# Fitting a minibinder to an Arthrobacter thioester hydrolase

An exposed strand offers backbone groups that need precisely aligned hydrogen-bond partners, while aromatic side chains need a complementary surface to shield them from water. This site on an Arthrobacter acyl-CoA thioester hydrolase of the YbgC/YbaW family posed both problems to a 79-residue minibinder. All structures and binding outcomes described here were predicted by a model, not measured.

Target sequence: MDQPVNVVHSRKLRVALGDVDAARVIYFPAVFRWHEYNFSEWLALRYKPLSELLASGFGLPVVNCSATYTTSIRQDDVVRLDSWVADVGESSFTFGTSVLSGDDTASTVETRHVWVKIAHDGTFASAGLPPELRGEMAG

Starting binder: GNFPVIDPDDELTLEDYLVFLEESAKALDYIHEELFHTDKPVDINVYSAVSPDGPGYVLEAREDEDGTIVIDVFALKKS

Here is the predicted structure of the unmutated complex.
Amino acid sequence: MDQPVNVVHSRKLRVALGDVDAARVIYFPAVFRWHEYNFSEWLALRYKPLSELLASGFGLPVVNCSATYTTSIRQDDVVRLDSWVADVGESSFTFGTSVLSGDDTASTVETRHVWVKIAHDGTFASAGLPPELRGEMAG
Amino acid sequence: GNFPVIDPDDELTLEDYLVFLEESAKALDYIHEELFHTDKPVDINVYSAVSPDGPGYVLEAREDEDGTIVIDVFALKKS
């Protein structure tokens, strides 16, 4: 739990009306959507946009995920989204995002991604992470 | 329970991925409607798994020693 986090992507956002329910608390899916924005932007900036990978016959499907919700996030809060990479395997890795309100971590999201080749018949086959992509994961 | 979890290093199919996406989204929507007003911390873990009763999802919920609500979601592909 006390291992240092090597942040690979960070952004701030203001929680909008569309992110909250009638009780003024964020929807649980909102943090997954914010996480996905950071993942997509990191991938595009550091390797290749996901659409380019798909056009080339590759993908990064999510095979499991987790989230923690520790404190409330409310409309008009300004939060920082810090993302990291962890648990890098031969074909897979974990991408995580902390949602910070001030110095406190209000929520954390993790997704496990597998590098796959997509055959013409639509089957997926896991394959080794490309070395250039793996290089963007090292601290 | 005892749902065999899919090993991410095994061959995945498009169906495996689509079942995971659909069933996890349904489960997350249900959990939000039941728990969004809670003051307790919530930990949600979502796994790909198999069952002869799939496709579908199963929730297993408990409260841990710290008062955190822990929910394990099994997104089930038909075995």

Each mutant was compared with its parent, the best design up to that point. Target residues are always marked as such; all others belong to the binder.

## The first helix and the paired strand

L28S/H32D changed two positions in the first helix. L28 lay against target F32, while H32 touched target Y27 and F28 and hydrogen-bonded to target D21 and the backbone of target F28. Computed binding went down sharply, leaving no reliable pose. Lost hydrophobic cover and a carboxylate facing target D21 could both have contributed.

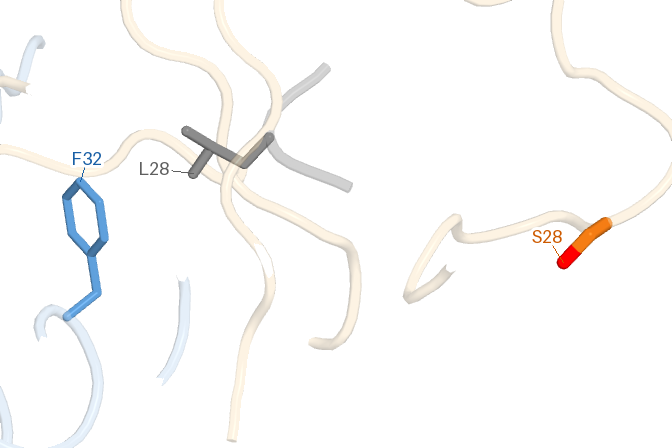
L28S near target F32, overlaid on the parent's pose, with the old side chain gray, the new one orange and target residues blue. These views use one predicted model apiece and draw its polar contacts as dashes; the text follows the consensus of the predictions, so the two can differ.

V46W altered a residue of the first strand that paired its backbone with target C65 and rested against it. The mutation was expected to hurt. The binder took a different pose, with no lasting contact from W46, suggesting that an indole was too bulky for the original pairing.

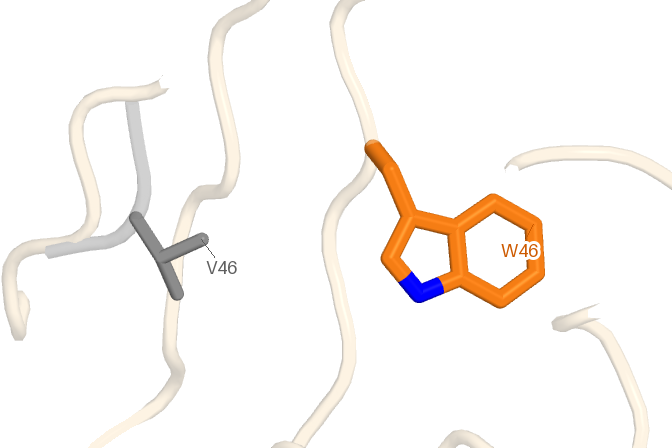
V46W, with the parent overlaid on the new pose and no target residue near enough to draw.

L35G removed a helix side chain that only grazed target F28. Computed binding hardly moved, and the parent stayed. G35 made no steady contact, and H32 lost its hydrogen bonds and its packing with target F28. F36 moved onto that ring, perhaps compensating.

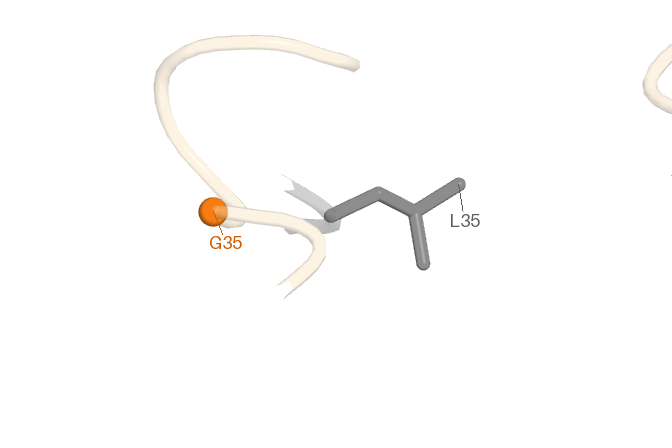
L35G, with no target residue close enough to show.

P41A/V46I combined a change at a loop proline, which brushed target Y69 and T70, with one at the valine opposite target C65. Computed binding fell steeply, and the binder could not be placed with confidence. A looser loop or a crowded strand could have been responsible.

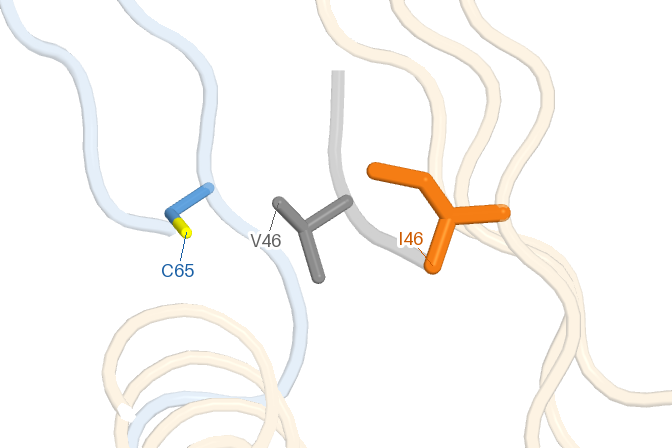
V46I beside target C65, overlaid on the parent's pose.

I44M replaced a strand residue that contacted target F28 and Y69 and shared a backbone hydrogen bond with target A67. Computed binding went down, and the pose became uncertain. Methionine is also hydrophobic, so isoleucine's compact, beta-branched shape, which suits strands, probably mattered.

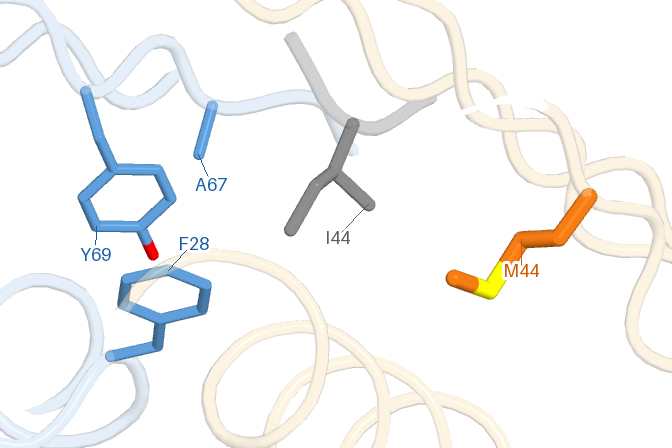
I44M with target F28, A67 and Y69, overlaid on the parent's pose.

## The N-terminal loop and the start of the helix

In P8F/Y17W, the original proline sat on target V63, and the tyrosine on target P61, V62 and F124. The pair was expected to hurt badly. No dependable pose emerged; either larger side chain may have overfilled this patch.

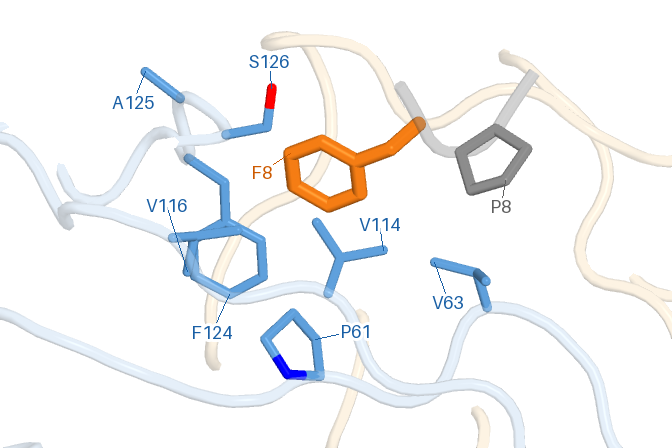
P8F with nearby target residues, including P61, V63, V114 and F124.

L12F changed a loop residue that met target F124 through both packing and a backbone hydrogen bond. Computed binding went up, and this mutant became the parent. F12 still lay against target F124, although the hydrogen bond was absent from this model. The broader ring plausibly covered the hydrophobic surface better.

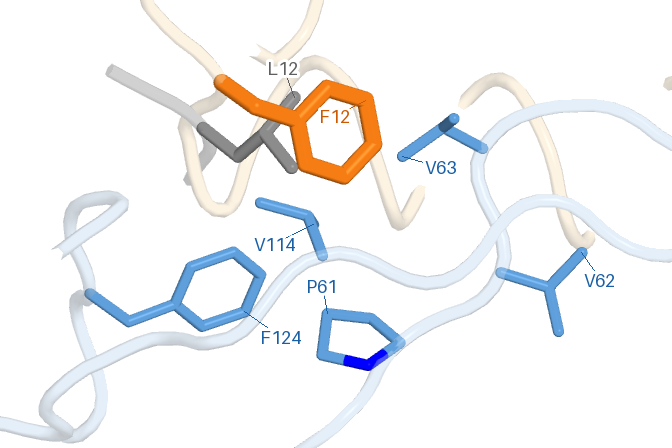
L12F among target P61, V62, V63, V114 and F124.

Next came L14I/H37M, at a helix leucine touching target F124 and a loop histidine that hydrogen-bonded to target D21 in this parent. The drop in computed binding was large, with no trustworthy placement. Methionine cannot replace that hydrogen bond, and isoleucine suits helices less well than leucine, but the two effects were not separated.

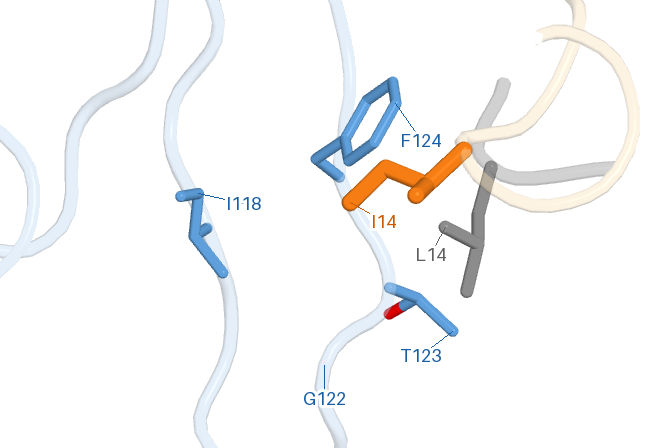
L14I near target I118, G122, T123 and F124, overlaid on the parent's pose.

## The turn from helix into strand

P41A was then tested alone, at a proline that now only skimmed target Y69. Computed binding went far down, and the pose was unresolved. So light a contact hardly explains this; proline may instead have shaped the entry into the strand. This mutation could have been enough to account for the earlier P41A/V46I result.

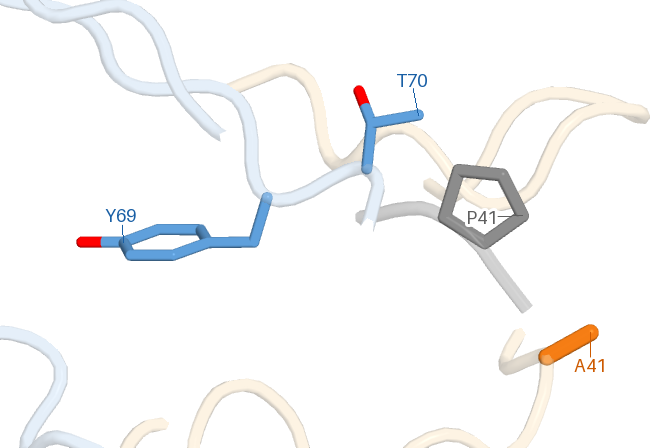
P41A beside target Y69 and T70, overlaid on the parent's pose.

F36A/V46I trimmed a loop phenylalanine that had no stable target contact in this parent and enlarged the valine paired with target C65. Computed binding rose substantially, and both mutations were carried forward. A36 settled against target F28, while I46 kept the valine's contacts. Removing the ring may have let the loop approach more closely, and the extra carbon may have improved strand packing, but neither can be credited alone.

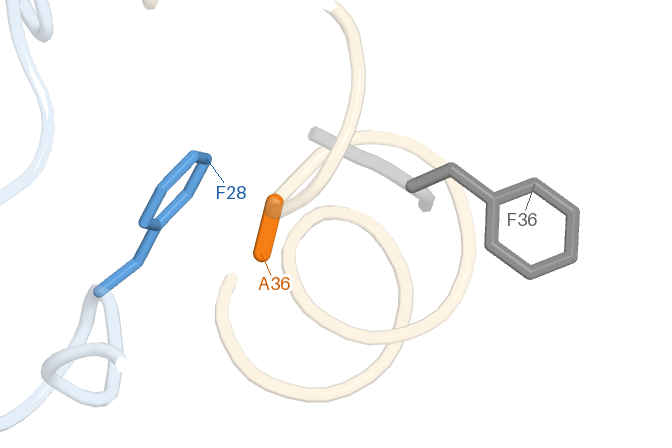
F36A near target F28, with the parent overlaid on the new pose.

A36G/V42S changed that alanine on target F28, together with a valine whose backbone paired with target Y69. These mutations were expected to hurt severely, and the model gave no convincing pose. Glycine removes a methyl group and adds flexibility, while serine favors strands less than valine, so either could have loosened the segment.

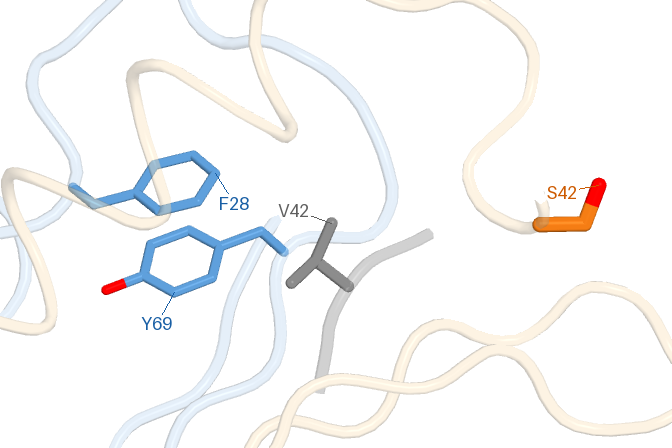
V42S with target F28 and Y69, overlaid on the parent's pose.

## The aromatic patches at target F124 and F28

F12M exchanged a residue that now touched target V63 and F124 and again hydrogen-bonded to the latter's backbone. Computed binding was essentially unchanged, so F12 stayed. Methionine kept all these contacts, suggesting that hydrophobic reach mattered more here than aromaticity.

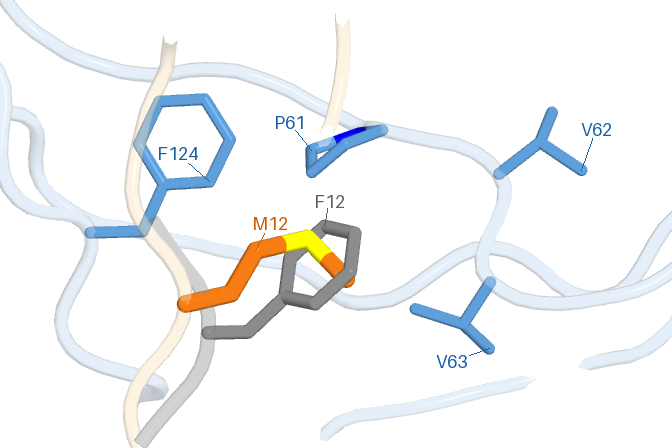
F12M among target P61, V62, V63 and F124.

I31W/H32D replaced an isoleucine resting on target F28 and the histidine bridging target D21 and the backbone of target F28. Computed binding dropped heavily, without a reliable pose. Both mutants containing H32D thus fared poorly, consistent with repulsion from target D21, although crowding by tryptophan could also explain this one.

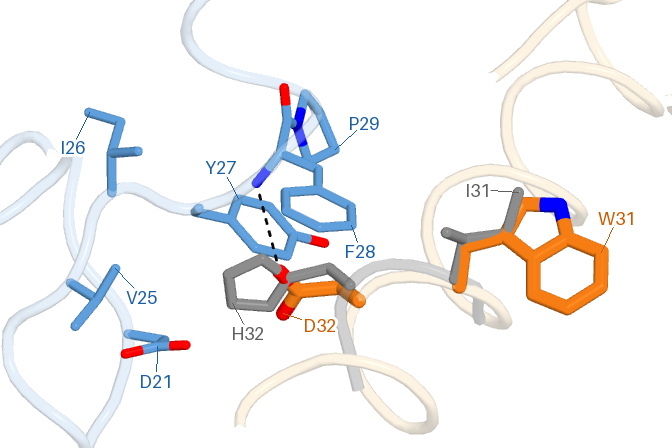
I31W and H32D near target D21, Y27, F28 and P29.

## The strand edge and its surroundings

D7G/D43N removed two carboxylates: D7, in a loop, had no steady target contact, and D43, in the strand, leaned on target T68. The combination was expected to help and became the parent. G7 lightly touched target V63, N43 stayed on target T68, and Y17 gained a hydrogen bond to the backbone of target V62. Less negative charge or a freer loop might have been responsible.

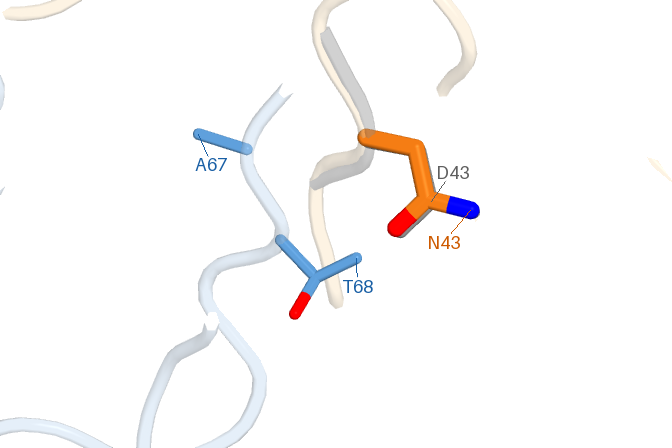
D43N beside target A67 and T68.

V19L/L35Y enlarged two helix residues, of which V19 made no persistent target contact and L35 just reached target F28. Computed binding held about level, and the parent was retained. Neither new side chain engaged the target steadily, as would fit peripheral positions. N43 lost its contact with target T68 at little apparent cost.

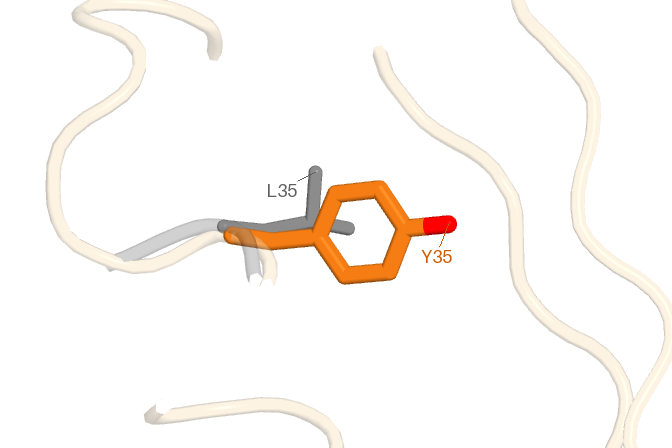
L35Y, with no target residue within drawing distance.

In T13M/V42Q, the loop threonine had glancing contacts with target G122, T123 and F124, while the valine touched target F28 and paired with target Y69. Computed binding went down by a wide margin. M13 lay against target G122 and T123, but Q42 disengaged and the pose shifted, with binder I69 now pairing with target Y69 and binder I71 touching target F28. F20, N43 and I44 also lost contacts. This suggests that glutamine disturbed the strand, although it was not tested alone.

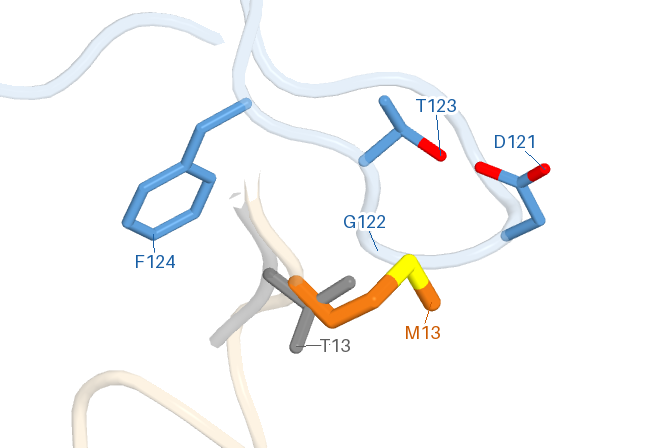
T13M near target D121, G122, T123 and F124.

V42F/I44F put rings at two strand positions that both touched target F28 and paired with target Y69 and A67, respectively. It was expected to hurt greatly. Yet both backbone pairings survived, and P41 and N45 gained packing with target T70 and S66. Position 44 left target F28 and L28 left target P29, hinting at a poorer fit, but the contacts do not readily explain so large a drop.

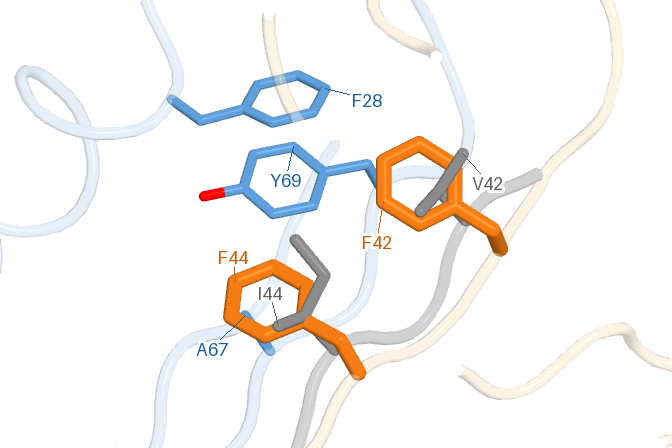
V42F and I44F with target F28, A67 and Y69.

H32N/P41R changed the histidine hydrogen-bonded to target D21 and F28, and the proline lightly touching target Y69 and T70. Computed binding stayed much the same, and neither mutation was kept. N32 lost the bond to target D21 but retained the one to the backbone of target F28, while R41 touched and hydrogen-bonded to target T70. L35 and V42 gained packing as A36 and N43 lost it, so gains may have offset losses. Proline was therefore replaceable in this setting, perhaps because arginine supplied a contact that alanine could not.

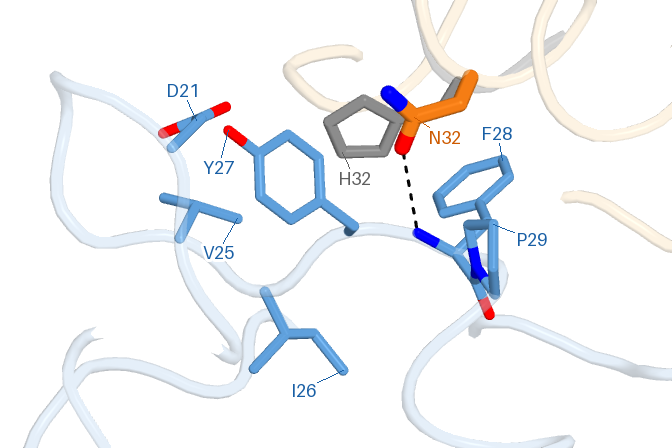
H32N near target D21, Y27, F28 and P29.

## The whole interface

The best design was the parent established by D7G/D43N. It carried D7G/L12F/F36A/D43N/V46I, had a confidently predicted interface, and stood far above the start in computed binding.

Its sequence: GNFPVIGPDDEFTLEDYLVFLEESAKALDYIHEELAHTDKPVNINIYSAVSPDGPGYVLEAREDEDGTIVIDVFALKKS

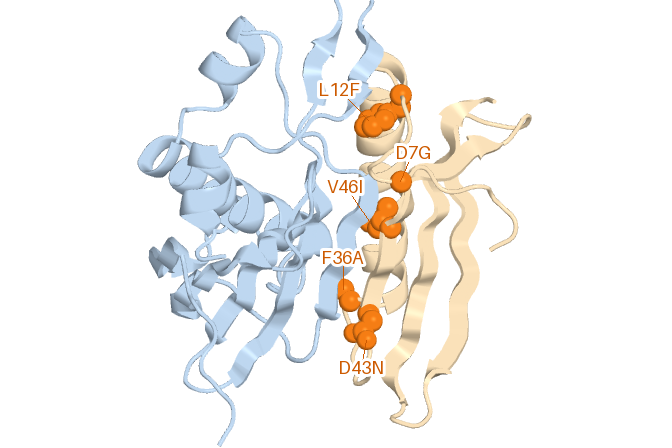
The final complex, with the target pale blue, the binder pale orange and side chains that differ from the start as orange spheres.

The predictions favored a binder strand whose positions 42, 44, 46 and 48 paired with the backbone of target Y69, A67, C65 and V63. Beta-branched hydrophobic residues suited it best: valine at 42 and isoleucine at 44 and 46. Mutants with aromatic, polar or flexible replacements there all lost computed binding, though several carried another mutation.

Around target P61, V62, V63 and F124, the favored cover came from P8, L14, Y17, F20 and either phenylalanine or methionine at 12. Around target F28 and F32, it came from L28, I31 and a small A36. H32 and H37 supplied hydrogen bonds to target D21, and asparagine at 32 was tolerated alongside R41.

Positions 19 and 35 appeared permissive. The predictions argued against alanine at 41 and, less directly because the mutations came in pairs, against an acid at 32 or larger rings at 8, 17 and 31.